Interviewer: The target is the ribonuclease P protein component from Desulfotalea psychrophila.

Target sequence: MERYRLPKTAFVRKGWEYDAVYRGGRRLHGVGFTIIYLLNSTENNRLGISVHRKLRGAVKRNRIKRIIRECFRLHRDIFPQKADIVFAVRPGFALSSPEQIRQAVGSLCGTPCGVCNEKA

Starting nanobody: QVQLVESGGALVQPGGSLRLSCAASGFTSSDYYSRWYRQAPGKEREWVAGIPSEFDDESYEDSVKGRFTISRDDARNTVYLQMNSLKPEDTAVYYCAKLEFEGDEPVKEYWGQGTQVTVSS

Predicted starting complex, target first:
Amino acid sequence: MERYRLPKTAFVRKGWEYDAVYRGGRRLHGVGFTIIYLLNSTENNRLGISVHRKLRGAVKRNRIKRIIRECFRLHRDIFPQKADIVFAVRPGFALSSPEQIRQAVGSLCGTPCGVCNEKA
Amino acid sequence: QVQLVESGGALVQPGGSLRLSCAASGFTSSDYYSRWYRQAPGKEREWVAGIPSEFDDESYEDSVKGRFTISRDDARNTVYLQMNSLKPEDTAVYYCAKLEFEGDEPVKEYWGQGTQVTVSS
């Protein structure tokens, strides 16, 4: 069994959790995406995904969500820690694989996330 | 002046439907997080649904999921709440709220005056 396999509790699922992140989360801006994160009271980070309305087509939207979830599953440690996260996909998103997402997120948050506004 | 005006509240039978509207005027920014809240008599105000201005990912309180739908019409600067399969426990004053963003940060929050929804046999 892969050590990166995640239970359902690794994901933002409840509407009020999304609401809290949108209202109070810090933003890290990538090319074609934004990481919005809100520190939580647990030792674990959780992922939610929002896809911009201008990115049309259910197949395309679902593929984008799938590769982001796969990146989180494989590389959970590069995302903000101890936080609820909304990965907001915006027009201009051109990443097409979990590894491309890993590189983009890694360059955005080059230190452990408690200080994710820093770029080295 | 920025204003939010809710409308569409009414008395309805259990199992019925209503559509609430939240019309906005005086806004100069297009980047908002719009929400509906409700407050029943003797209870605290609770979040019902939310929709970001730039994303189609609506979110809902568990008790209304599958029955309520939040939507928006950018051309009319209006947010809607379609309420189906209404129950007596949905009786409340419903409030519209918008959180304005500038760049990276939430900057101001606006509230409507509310519209009464009553579900009673």
């Amino acid at each position: 069994m892969e050590r990166y396999r995640l239970p359902k509790t690794a994901f933002v699922r409840k509407g009020w959790e999304y609401d809290a992140v949108y209202r109070g989360g810090r933003r890290l801006h990538g090319v074609g995406f934004t990481i919005i994160y809100l520190l939580n009271s647990t030792e674990n980070n959780r992922l939610g995904i929002s896809v911009h309305r201008k990115l049309r087509g259910a197949v395309k939207r679902n593929r984008i969500k799938r590769i982001i979830r796969e990146c989180f599953r494989l590389h959970r440690d590069i995302f903000p820690q101890k936080a609820d996260i909304v990965f907001a996909v915006r027009p201009g998103f051109a990443l097409s694989s979990p590894e491309q997402i890993r590189q983009a997120v890694g360059s955005l948050c080059g230190t452990p996330c408690g200080v994710c506004n820093e770029k080295a | 002046q920025v204003q939010l005006v809710e409308s569409g509240g009414a008395l309805v039978q259990p199992g019925g439907s209503l559509r609430l509207s939240c019309a906005a005027s005086g806004f100069t920014s297009s980047d908002y997080y719009s929400r509906w809240y409700r407050q029943a008599p003797g209870k605290e105000r609770e979040w019902v649904a939310g929709i970001p201005s730039e994303f189609d990912d609506e979110s809902y309180e568990d008790s209304v999921k599958g029955r309520f739908t939040i939507s928006r019409d950018d051309a009319r600067n209006t947010v809607y709440l379609q309420m189906n399969s209404l129950k007596p426990e949905d009786t409340a004053v419903y409030y519209c709220a918008k959180l304005e963003f500038e760049g990276d940060e939430p900057v101001k929050e606006y509230w409507g005056q509310g519209t009464q929804v009553t579900v009673s046999s």

Designer: All structures and outcomes here are computed predictions, untested by experiment.

Interviewer: Numbering sequentially along each chain, the first step changes binder Phe55 to Asn, Asp56 to Gly and Asp57 to Ile in CDR2. Phe55 lies against target Ser50, Val51, His52 and Ala88; the aspartates meet target Arg53 and Ser50.

Designer: Predicted affinity is probably lower. No reliable pose emerges, so contacts cannot explain why.

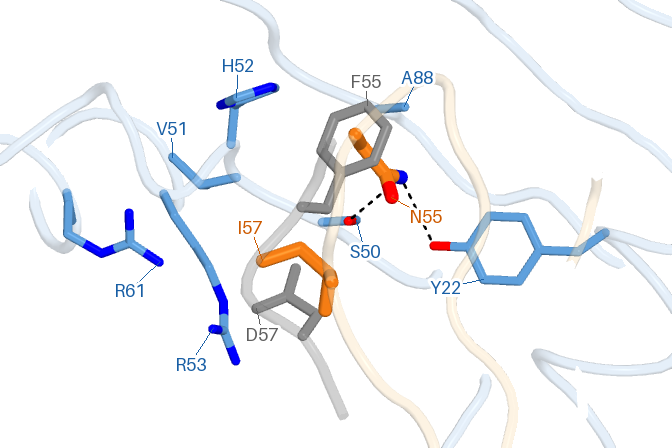
Phe55 to Asn and Asp57 to Ile near target Ser50 and His52, with old side chains gray, new ones orange and target residues blue. Here and below, any dashes link polar atoms that lie close in one sampled model; some don't hold up in repeat predictions, and the text doesn't count them.

Interviewer: What about Phe55 to Tyr with Ser59 to Gln? Ser59 touches target Gly15.

Designer: The prediction is about level, so the parent stays. Tyr55 keeps the ring's contacts and hydrogen-bonds to target Arg90, while Gln59 meets target Tyr18. Either aromatic ring seems acceptable.

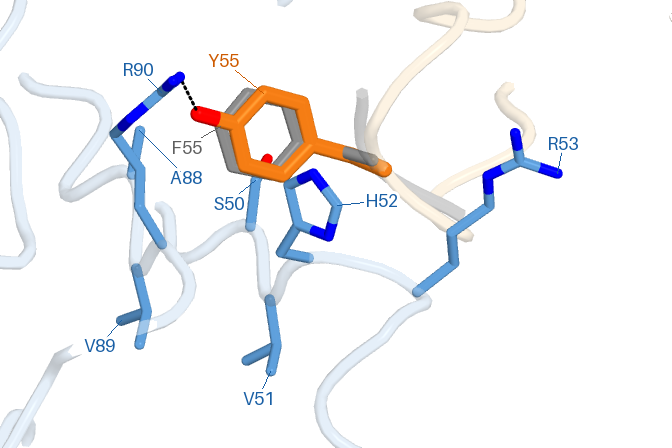
Phe55 to Tyr beside target His52, Ala88 and Arg90.

Interviewer: Next come Pro52 to Ile and, in CDR3, Asp104 to Glu. The proline has no stable contact; the aspartate touches target His29.

Designer: This comes out ahead in the prediction and becomes the parent. Ile52 rests on target Tyr22, while Glu104 hydrogen-bonds to target His29 and Thr34 and pairs with Arg90. Either nonpolar packing or the polar links could be responsible.

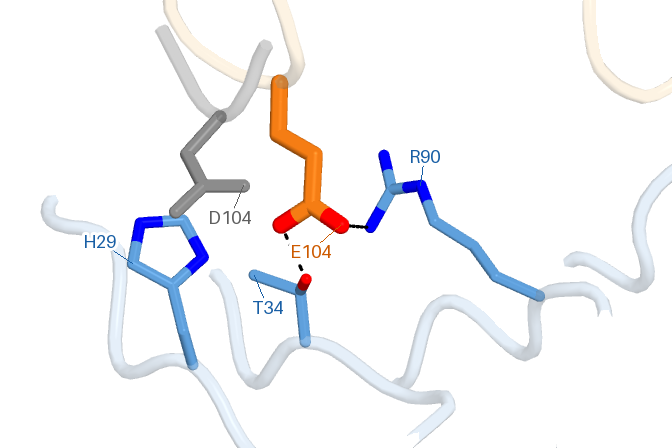
Asp104 to Glu near target His29, Thr34 and Arg90, with the old binder overlaid on the new pose.

Interviewer: And Phe55 to Ser, Pro106 to Glu and Glu109 to Gln? The ring now also touches target Tyr22; the other two graze the area around target Arg23.

Designer: Predicted affinity is far lower, with no dependable pose. Losing the ring is a plausible cause, though it isn't isolated.

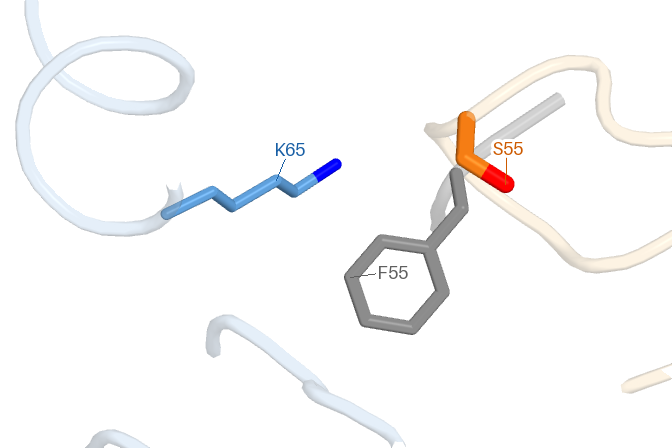
Phe55 to Ser with target Lys65, the old binder overlaid on the new pose.

Interviewer: Take Ile52 to His, Phe55 to Tyr and Asp57 to Leu. Ile52 and Phe55 share target Tyr22, and Asp57 hydrogen-bonds to target Ser50.

Designer: Predicted affinity is far higher, making this the parent. Leu57 covers target Tyr18 and Tyr22. Binder His52 stays against Tyr22 and, like Tyr55, makes a backbone hydrogen bond with target Arg53. Leucine probably suits those aromatic neighbours better than a carboxylate, but all three mutations may contribute.

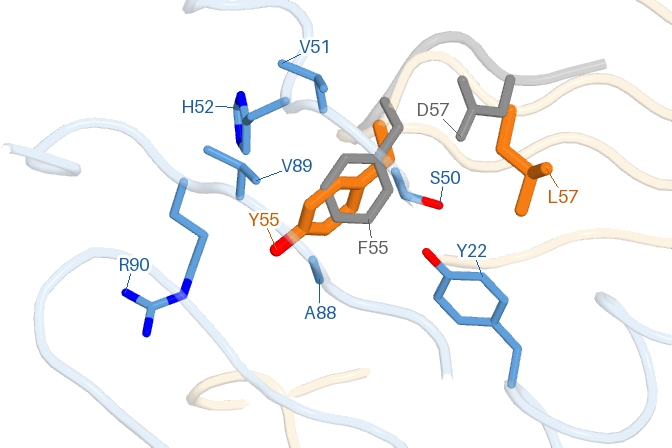
Phe55 to Tyr and Asp57 to Leu near target Tyr22, Ser50 and Arg90.

Interviewer: How about Ser53 to Ala, Leu57 to Val and Ser59 to Thr? Ser53 has a backbone hydrogen bond with target Arg53, Leu57 covers the tyrosines, and Ser59 grazes target Gly15.

Designer: It probably falls behind in the prediction. Ala53 keeps the bond, Val57 trades target Tyr18 for Ser50, and Thr59 meets target Gly15 and Tyr18. Valine may be too short to span both rings.

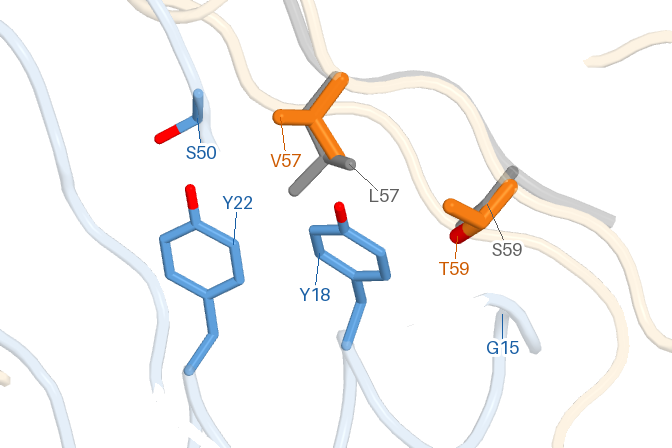
Leu57 to Val and Ser59 to Thr near target Gly15, Tyr18 and Tyr22.

Interviewer: Now Glu54 to Asn, Leu57 to Tyr and Gly103 to Asp. Glu54 hydrogen-bonds to target His52 and Arg53; Gly103 brushes target His29.

Designer: Predicted affinity is lower. Asn54 keeps the backbone bonds but loses another hydrogen bond to target His52, and Asp103 adds little. Tyr57 retains both target tyrosines and bonds to Gly15's backbone, so the contacts give no clear explanation.

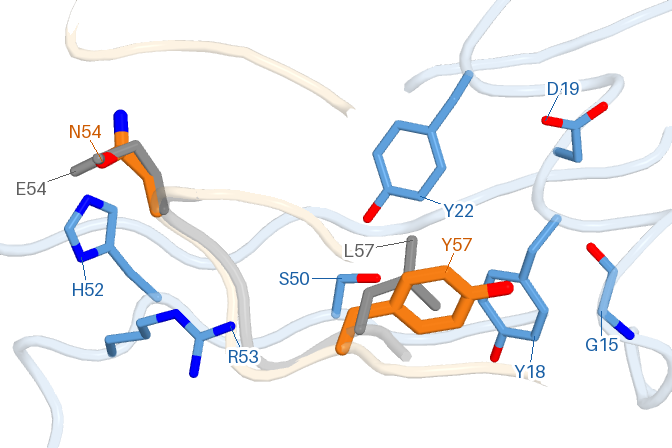
Leu57 to Tyr and Glu54 to Asn near target Gly15, Tyr22 and His52.

Interviewer: Suppose Glu54 to Asn and Leu57 to Tyr come with Glu104 to Gly instead. In the parent, Glu104 lies against target Arg90 and has a backbone hydrogen bond with Arg27.

Designer: That comes out far behind in the prediction. Asn54 and Tyr57 behave as before, while Gly104 keeps target Arg27 but loses Arg90. The deeper drop suggests the acidic side chain matters.

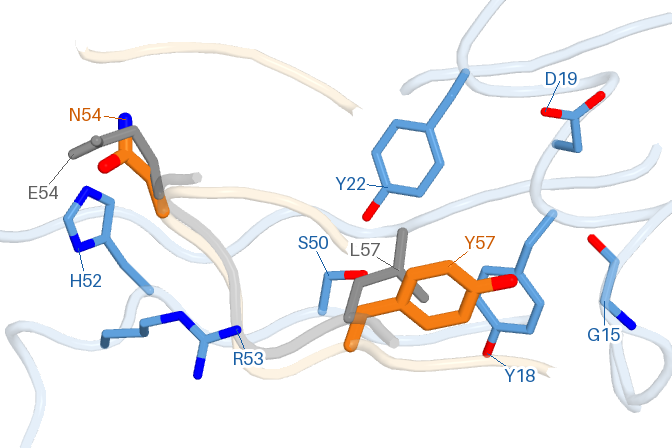
Leu57 to Tyr and Glu54 to Asn near target Tyr18, His52 and Arg53.

Interviewer: What of binder His52 to Tyr, Asp56 to Gln and Pro106 to Asp? The histidine touches target Tyr22, Asp56 forms salt bridges with target Arg53 and Arg61, and Pro106 rests on target Arg27.

Designer: Expected affinity is far lower, and the pose is uncertain. Lost charge pairing or crowding at binder position 52 might contribute.

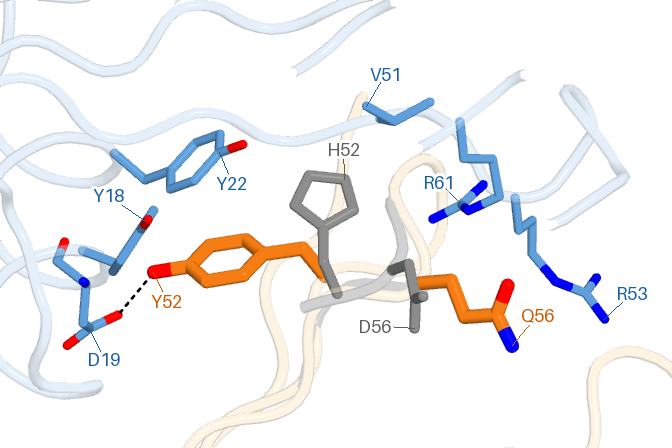
Binder His52 to Tyr and Asp56 to Gln near target Tyr22, Arg53 and Arg61.

Interviewer: And Tyr55 to Ser with Leu57 to Glu? Tyr55 sits against target Ser50, Val51, His52, Ala88 and Arg90, and Leu57 against the tyrosine pair.

Designer: The prediction puts it far behind, without a trustworthy pose. Every step removing the ring at 55 has lost a clear pose, suggesting it anchors the loop.

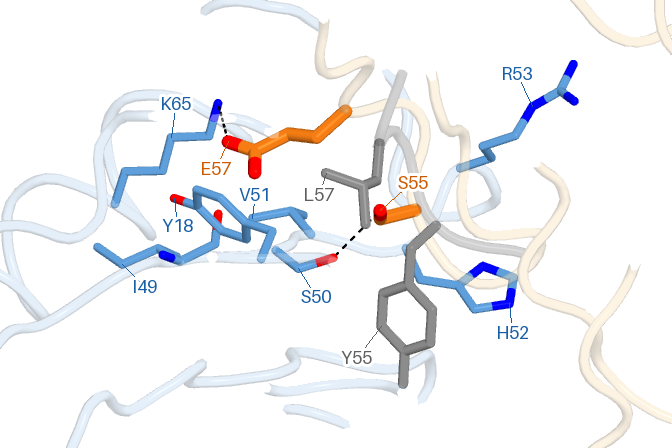
Tyr55 to Ser and Leu57 to Glu near target Tyr18, Ser50 and His52.

Interviewer: Consider Leu57 to Asp and Glu104 to Asp, altering the contacts with the target's tyrosines and Arg90.

Designer: Modelled affinity is far lower. Asp104 pairs with target Arg90 and bonds to Thr34. Asp57 replaces packing with hydrogen bonds to target Tyr22 and Ser50, which may not repay the cost of stripping water from its charge.

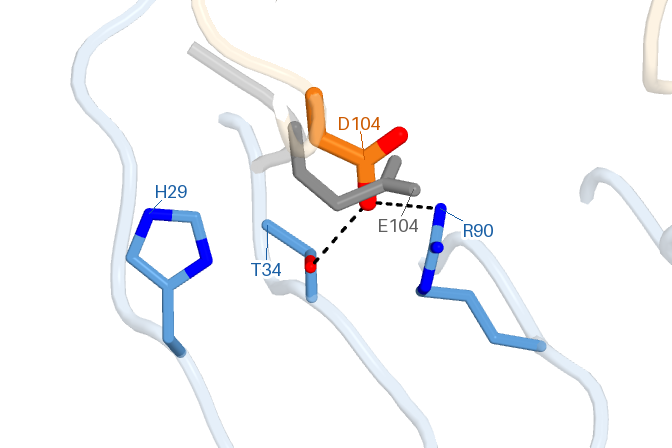
Glu104 to Asp beside target His29, Thr34 and Arg90.

Interviewer: Then Ser29 to Tyr, in CDR1, with Glu104 to Gly? Ser29 has no lasting contact, whereas Glu104 meets target Arg27 and Arg90.

Designer: This probably comes out behind in the prediction. Tyr29 finds no steady partner, and Gly104 only skims target Arg27 and His29. Losing target Arg90 is again a likely cost.

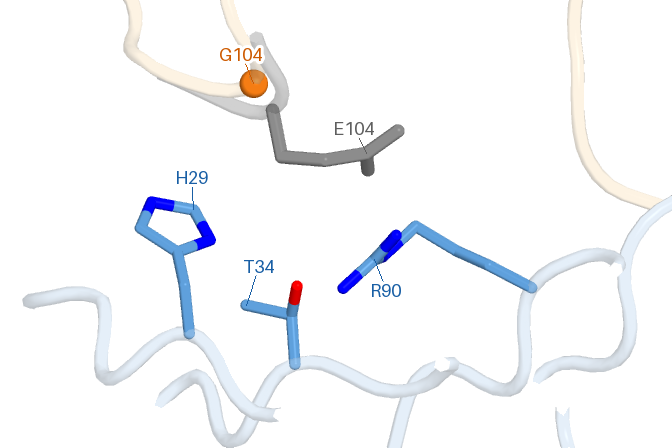
Glu104 to Gly beside target His29, Thr34 and Arg90.

Interviewer: What about Glu54 to Asn, beside target His52, with Leu57 to Glu, on the tyrosines?

Designer: Predicted affinity is about unchanged, and the parent stays. Asn54 keeps its backbone bonds. Glu57 leaves the tyrosines, bonds to target Ser50 and forms a salt bridge with target Lys65. That bridge, which the shorter aspartate lacks, may offset the lost packing.

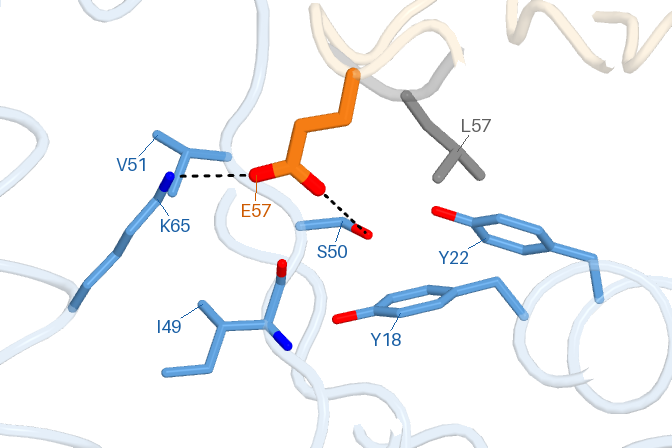
Leu57 to Glu among target Tyr18, Tyr22, Ser50 and Lys65.

Interviewer: And Tyr55 to Phe with Leu57 to Asp? Both make packing contacts, and Tyr55 also bonds to target Arg53.

Designer: It trails the parent in the prediction. Phe55 keeps the packing but loses that bond, while Asp57 again bonds to target Tyr22 and Ser50. Aspartate seems a poor substitute for leucine here.

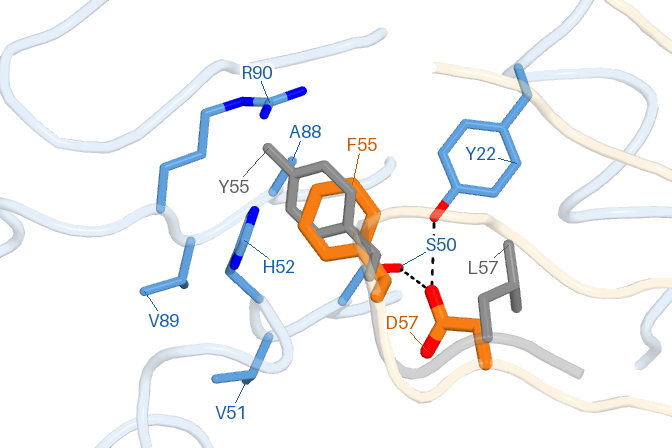
Tyr55 to Phe and Leu57 to Asp near target Tyr22, Ser50 and Ala88.

Interviewer: Take Ser29 to Tyr, Glu54 to Asn and Glu104 to Asp. Ser29 has no steady partner; the glutamates touch target His52 and Arg90, respectively.

Designer: Predicted affinity is higher, and all three carry forward. Tyr29 makes no stable contact, and Asn54 preserves the backbone bonds. Asp104 gains a hydrogen bond to target Thr34 and a salt bridge with Arg90. Those may help, but the reverse swap featured in an earlier gain, so no mutation earns sole credit.

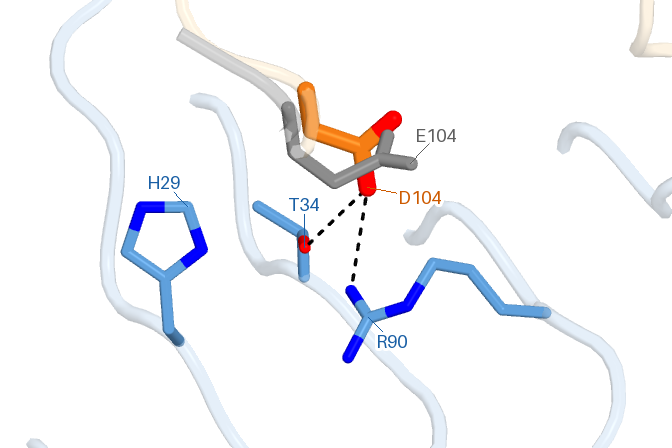
Glu104 to Asp near target His29, Thr34 and Arg90.

Interviewer: Which design leads overall?

Designer: That one, far ahead of the start in the prediction. It carries Ser29 to Tyr, Pro52 to His, Glu54 to Asn, Phe55 to Tyr and Asp57 to Leu, with position 104 back at Asp.

Final sequence: QVQLVESGGALVQPGGSLRLSCAASGFTYSDYYSRWYRQAPGKEREWVAGIHSNYDLESYEDSVKGRFTISRDDARNTVYLQMNSLKPEDTAVYYCAKLEFEGDEPVKEYWGQGTQVTVSS

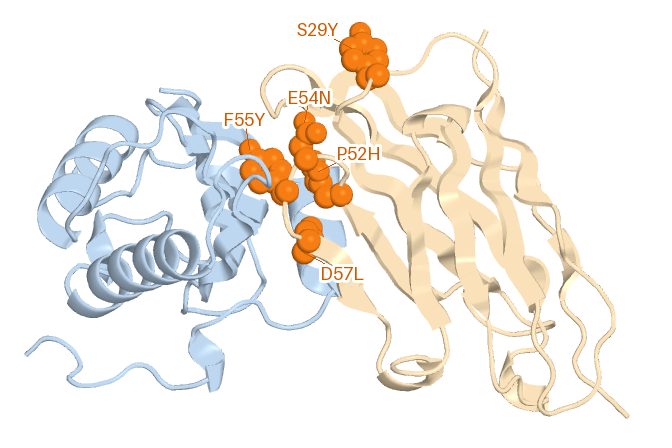
The final complex, with the target pale blue, the binder pale orange and side chains differing from the start as orange spheres.

Interviewer: What does this target want from a binder?

Designer: The predictions favor an aromatic ring at binder position 55, against target Ser50, Val51, His52 and Ala88, and leucine at 57, across target Tyr18 and Tyr22. They also favor an acid at binder 104 facing target Arg90. The leading design has binder His52 on target Tyr22, binder Asp56 paired with target Arg61, and backbone hydrogen bonds between CDR2 and target Val51 through Arg53.

Designs with small polar residues at 55, aspartate or tyrosine at 57, or glycine at 104 tend to fall behind, while glutamate at 57 can be tolerated. Because the mutations come in groups, each preference remains an inference.